Sequence variants of a minibinder against ribosomal protein uL29

The target was large ribosomal subunit protein uL29 from Actinomycetota.

Target sequence: MKYTEIKAMSDADLAKKLEEGRAELFNLRFQMATSQLDNTARVKAVKRDIARVQTEMRTRQIAAESAAEQN

Starting binder sequence: SGEARQTEAQIADLFRRLRLVRGVIDEEVEYVRAAGGPEAAARVNRELMKHLAAFKRKVERSVRALRRRLREVRAQ

Predicted starting complex, target first:
């Protein structure tokens, strides 16, 4: 997922994307543990997307906190 | 024998996977607890423990079959 796509998402869309990524990561880990297919490339991609979404959500949280403190 | 060693390794791998499944479930339940509180965590734990129980039954059946095979191999 590209950085510009993340920046364009609403706070609600970011939260939804995070939940979808977490659900997918759990399913992949469960499948791998039960002797299903090894899909380490997809795990890495999902983890990367989760991390980028979390970073943007934290950036927006910090900005919102700074704005509230000024008022 | 080589076949006996392979069969023993298969049994050990099944128990290792059972532990891995339990760890994956526990991690998810704790995430839900932190995000949604203890009631949400309890609900998710109840659901995921059904999946663990199903996998555990499969492991137990497989281990019984492999132990039978191991006895046959050792009797050769």
């Amino acid at each position: 997922m590209k950085y510009t796509e993340i920046k364009a998402m609403s706070d609600a869309d970011l939260a939804k994307k995070l939940e979808e990524g977490r659900a997918e990561l759990f399913n992949l880990r469960f499948q791998m543990a039960t002797s299903q297919l090894d899909n380490t490339a997809r795990v890495k991609a999902v983890k990367r997307d989760i991390a980028r979404v979390q970073t943007e959500m934290r950036t927006r949280q910090i900005a919102a906190e700074s704005a509230a403190e000024q008022n | 024998s080589g076949e006996a060693r392979q069969t023993e390794a298969q049994i050990a791998d099944l128990f290792r996977r059972l532990r891995l499944v339990r760890g994956v479930i526990d991690e998810e339940v704790e995430y839900v607890r932190a995000a949604g509180g203890p009631e949400a965590a309890a609900r998710v734990n109840r659901e995921l423990m059904k999946h663990l129980a199903a996998f555990k039954r499969k492991v137990e059946r497989s281990v019984r079959a492999l132990r039978r095979r191991l006895r046959e191999v050792r009797a050769q």

All structures and changes in binding described here were predicted by a computational model, and none was measured.

1. The first mutant, V21A with G36R, was predicted to bind far more tightly than the starting design and became the incumbent. In the binder's first helix, V21 had rested against target F30 and A33; alanine kept only the F30 contact, and binder V24 now reached that ring too. G36 had made no lasting contact, whereas arginine formed a salt bridge with target E19. Closer seating of the helix and the new charge pair may both have helped, but their contributions could not be separated.

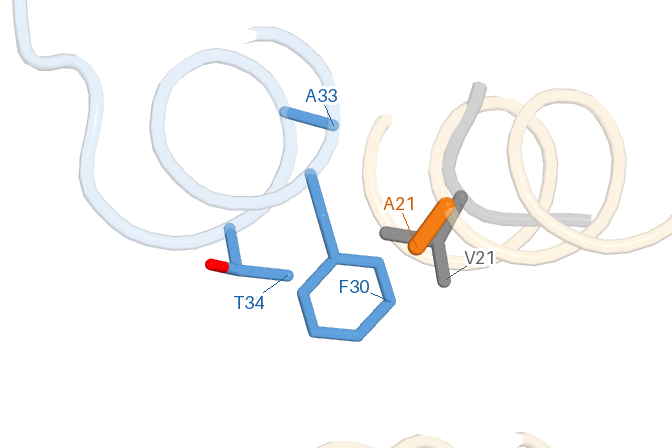
V21A beside target F30, A33 and T34, with the old side chain in gray, the new one in orange and target residues in blue. Here and below, any dashes link polar atoms that lie close in one sampled model; a bond that most other predictions lack is treated as absent in the text.

2. R17F with L20F was far less likely to bind, by the model, and was not kept. Binder R17 had hydrogen-bonded to the backbone of target A33 and lain against target Q36, while binder L20 only grazed that alanine. The mutant could not be placed reliably on the target. Phenylalanine cannot supply arginine's side-chain hydrogen bond, a plausible cause, although added bulk at position 20 may also have mattered.

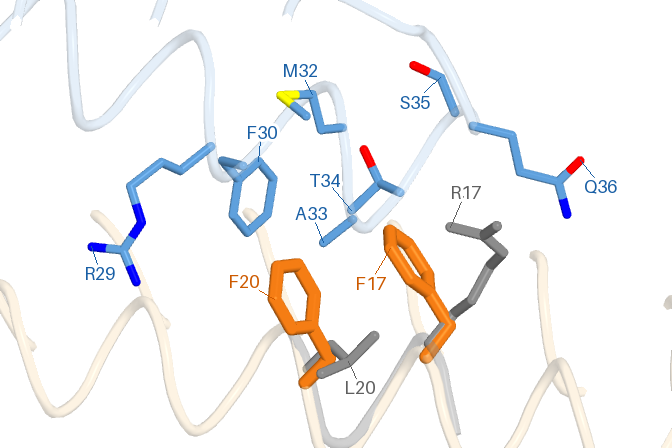
R17F and L20F laid onto the incumbent's pose, near target R29, F30, M32, A33 and Q36.

3. Pairing R17F with V24Y lowered predicted affinity sharply, and the incumbent stood. Binder V24 had sat among target F26, R29 and F30, a space probably too small for tyrosine, and the hydrogen-bonding group of binder R17 was again removed. With no dependable structure for the mutant, both explanations remained inferences.

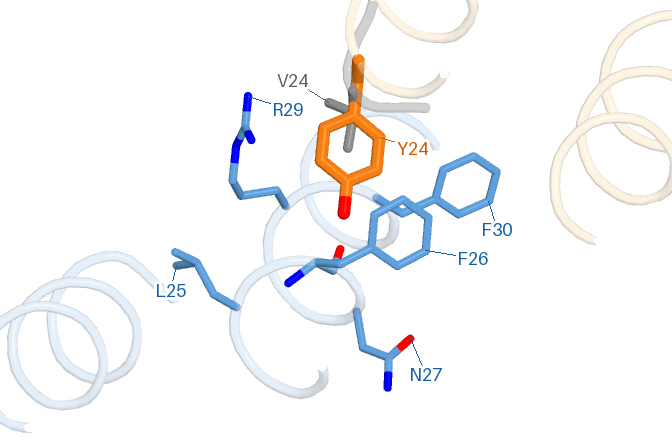
V24Y superimposed on the incumbent's pose, with target residues including F26, R29 and F30.

4. R17S with V24Q was strongly disfavored by the calculation and was set aside. No convincing binding arrangement emerged. Serine is probably too short to reach the target backbone as binder R17 had, and glutamine would bring a polar amide between target F26 and F30, where valine had offered a nonpolar surface.

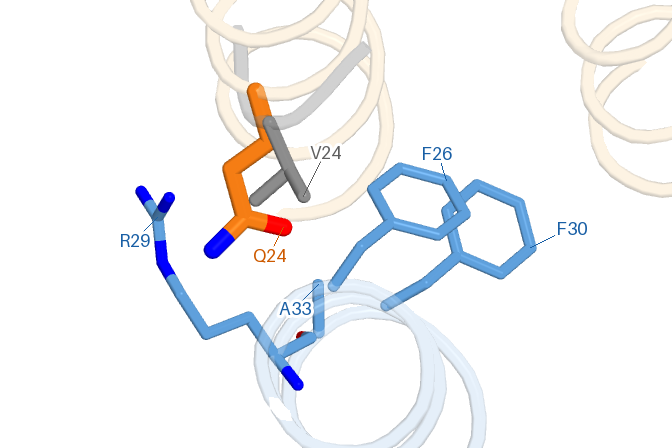
V24Q laid onto the incumbent's pose among target F26, R29, F30 and A33.

5. The mutant carrying A21V and L48Q underperformed the incumbent in silico by a wide margin. Valine regained its contact with target A33, but binder V24 lost target F30 and binder R17 lost target Q36, suggesting that extra bulk at position 21 propped the helix away. In the second helix, Q48 still met target F26, though with a more polar side chain than leucine. Either mutation could have caused the decline.

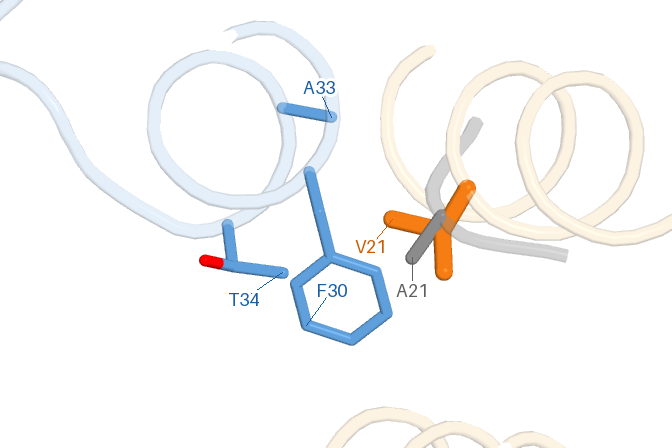
A21V facing target F30, A33 and T34.

6. With A21D and R36K, predicted affinity was much lower, and neither mutation was retained. The model found no trustworthy pose. Aspartate would put a negative charge against target F30, where alanine had fitted, probably at a high cost in lost hydration. Lysine preserved the positive charge of binder R36, but whether it could maintain the salt bridge to target E19 was unresolved.

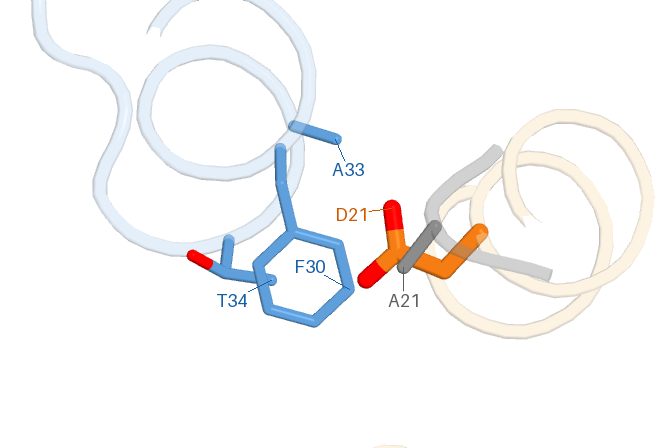
A21D overlaid on the incumbent's pose beside target F30, A33 and T34.

7. The single mutation H51L was favored by the calculation and was carried forward. Histidine, in the binder's second helix, had touched only target F30, whereas leucine lay against both F26 and F30. A fully nonpolar side chain of this reach appeared to suit the target's aromatic patch better than a polar imidazole.

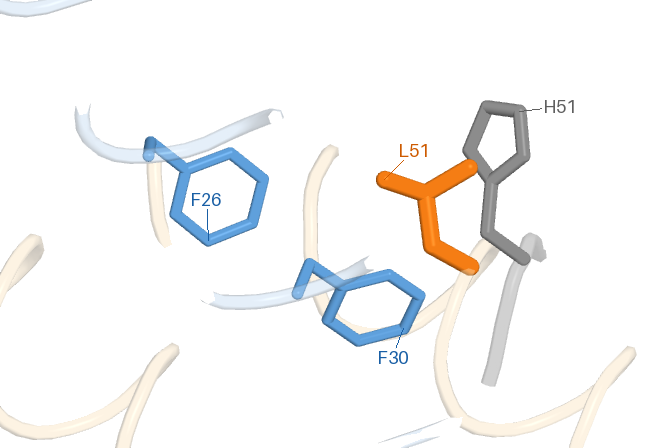
H51L next to target F26 and F30.

8. F55Y left predicted affinity essentially unchanged, so the incumbent kept phenylalanine. Both rings leaned on target T34 from the second helix, and the added hydroxyl gained no new partner. Elsewhere, a hydrogen bond that binder R17 made to the backbone of target M32 in the incumbent disappeared without evident cost.

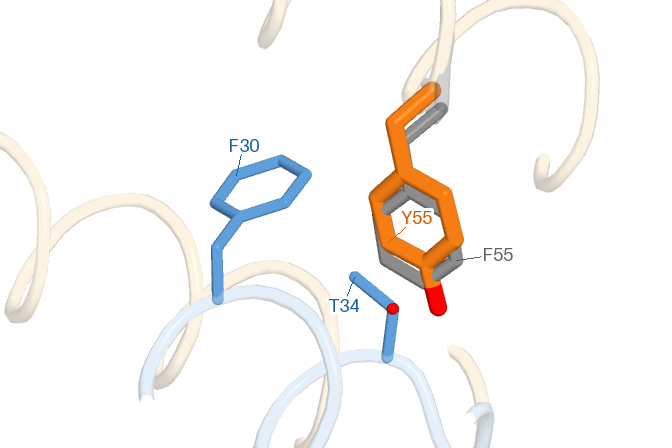
F55Y with target F30 and T34.

9. I25W combined with F55S was predicted to bind far more weakly and was discarded. Binder I25 had contacted target F26 and F30, and binder F55 had covered target T34. Tryptophan may have crowded the aromatic pair while serine removed useful nonpolar surface, but the mutant's placement was too uncertain to show either effect.

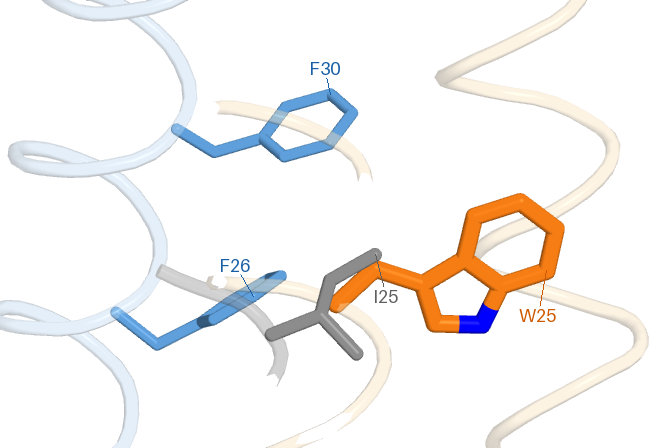
I25W alongside target F26 and F30.

10. V24L with Y31F was less likely to bind than the incumbent, by the model. Leucine at position 24 retained target F26 and R29 but lost F30, and binder L51 parted from target F26. The ring at position 31 met target R22 with or without its hydroxyl. The contacts pointed to a poorer fit for the longer leucine, although that mutation was not tested alone.

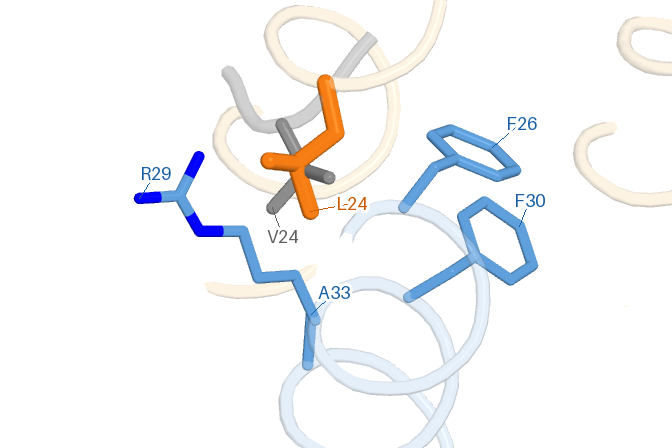
V24L amid target F26, R29, F30 and A33.

11. The calculation disfavored D13F with L51V, leaving the incumbent in place. Binder D13 had hydrogen-bonded to target Q36, which phenylalanine could only rest against. The shorter valine at position 51 kept target F30 but no longer reached F26. The lost hydrogen bond, the reduced packing or both could have been responsible.

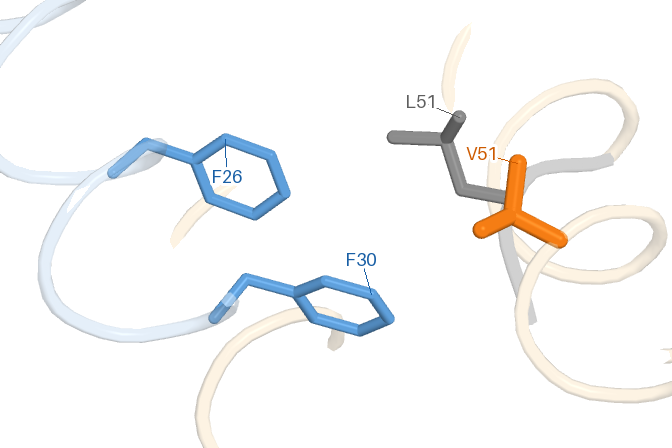
L51V near target F26 and F30.

12. A4E with A9R performed about as well as the incumbent in silico and was not adopted. Neither position, early in the binder's first helix, engaged the target consistently before or after mutation, which probably explains why the new charges made little difference.

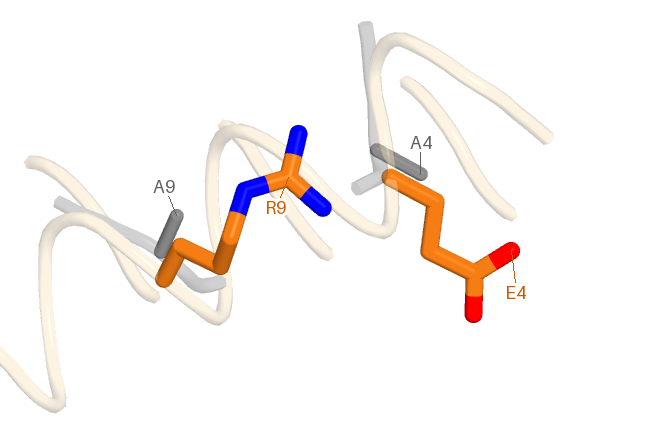
A4E and A9R on the binder, with no target residue close enough to be drawn.

13. Predicted affinity held roughly level with L48F, and leucine was retained. Either side chain contacted target F26, so the aromatic ring seemed to offer no advantage here. The hydrogen bond from binder R17 to the backbone of target M32 was again lost with no clear penalty.

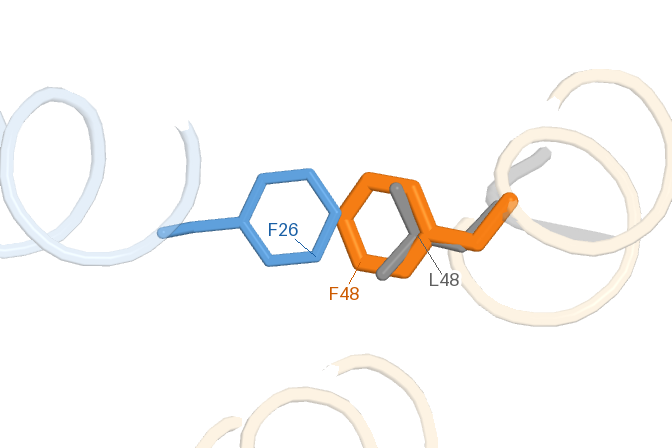
L48F beside target F26.

14. E28Y with Y31F outperformed the incumbent in silico and replaced it. Binder E28 had formed a salt bridge with target R22 and touched F26; tyrosine gave up the charge pair but spread across target R22, A23 and F26. Binder F31 extended from target R22 to L18 and E19 as well. This broader packing apparently outweighed the loss of both the salt bridge and the contact between binder L51 and target F26. Since Y31F had gained no such contacts in mutant 10, the two rings may have acted together.

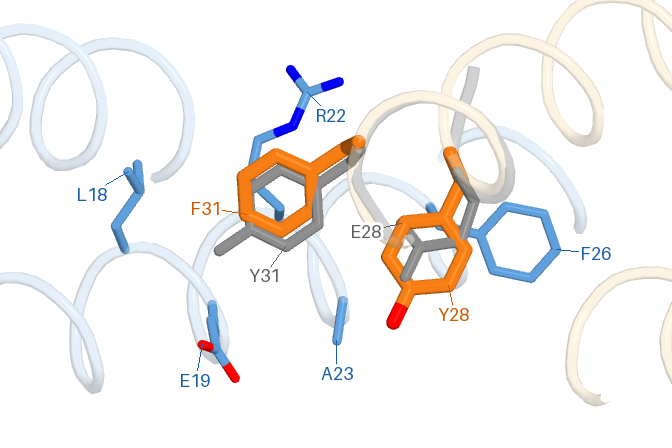
E28Y and Y31F, with the old binder laid onto the new pose, against target L18, E19, R22, A23 and F26.

15. R17T was predicted to bind more weakly and was rejected. Arginine had hydrogen-bonded to the backbone of target M32 and A33 and lain along Q36, whereas threonine merely brushed A33. This single mutation showed that binder R17 mattered in its own right, probably because its long side chain could deliver hydrogen-bond donors to the end of the target helix.

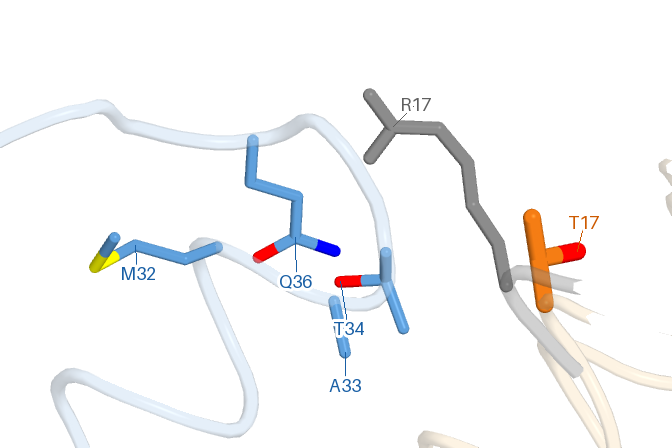
R17T with target M32, A33, T34 and Q36.

16. D13Q was neither favored nor disfavored by the calculation, and aspartate stayed. In this incumbent, binder D13 only skimmed target Q36, and glutamine made no persistent contact, so little seemed to be at stake. Binder R17 once more lost its bond to target M32 without apparent harm.

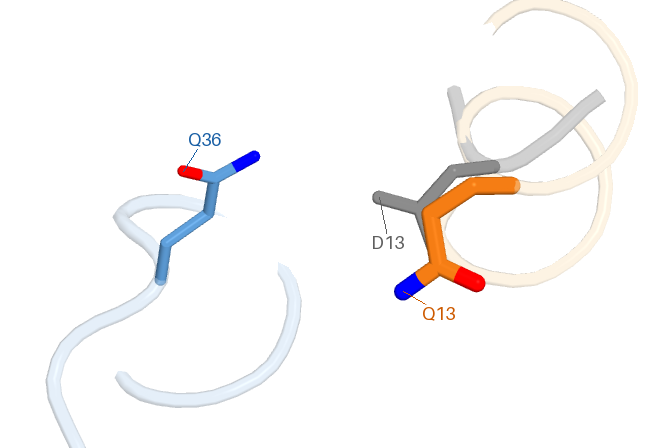
D13Q near target Q36.

17. A21P with F31Y had far lower predicted affinity than the incumbent. Proline touched target A33 and T34 in addition to F30, but binder R17 lost its hydrogen bonds to the backbone of both target M32 and A33. Proline lacks the amide hydrogen that stabilizes a helix and may have distorted this segment. Tyrosine at position 31 also gave up target L18 and E19, keeping only R22, so the loss could not be assigned to one mutation.

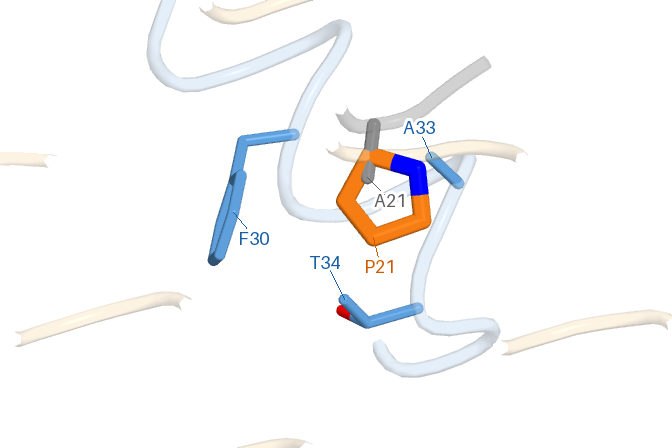
A21P opposite target F30, A33 and T34.

The best design overall was mutant 14, which carried V21A, E28Y, Y31F, G36R and H51L. It had a confidently modelled interface and was predicted to bind far more tightly than the starting design.

Final binder sequence: SGEARQTEAQIADLFRRLRLARGVIDEYVEFVRAARGPEAAARVNRELMKLLAAFKRKVERSVRALRRRLREVRAQ

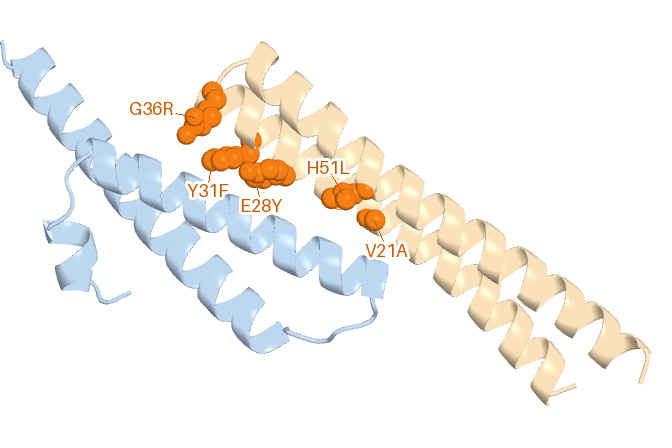
The final complex, with the target in pale blue, the binder in pale orange and side chains that differ from the start as orange spheres.

Taken together, the predictions favored a closely fitted nonpolar surface around target F26 and F30, formed by a small residue at binder position 21, valine at 24, isoleucine at 25 and leucine at 51. Leucine or phenylalanine served at 48, and phenylalanine or tyrosine at 55, over target T34. At one end of the site, the model preferred binder R17 reaching the backbone of target A33, with the bond to target M32 appearing dispensable. At the other, it preferred binder Y28 and F31 together around target R22. Salt bridges from binder R36 to target E19 and from binder E27 to target R29 completed the interface, though neither was tested alone.

The calculation disfavored shortening binder R17 to threonine. On the less direct evidence of paired mutations, it also argued against phenylalanine or serine at 17, bulk, charge or proline at 21, larger or polar residues at 24, tryptophan at 25, and smaller or more polar replacements in the second helix such as Q48, V51 and S55.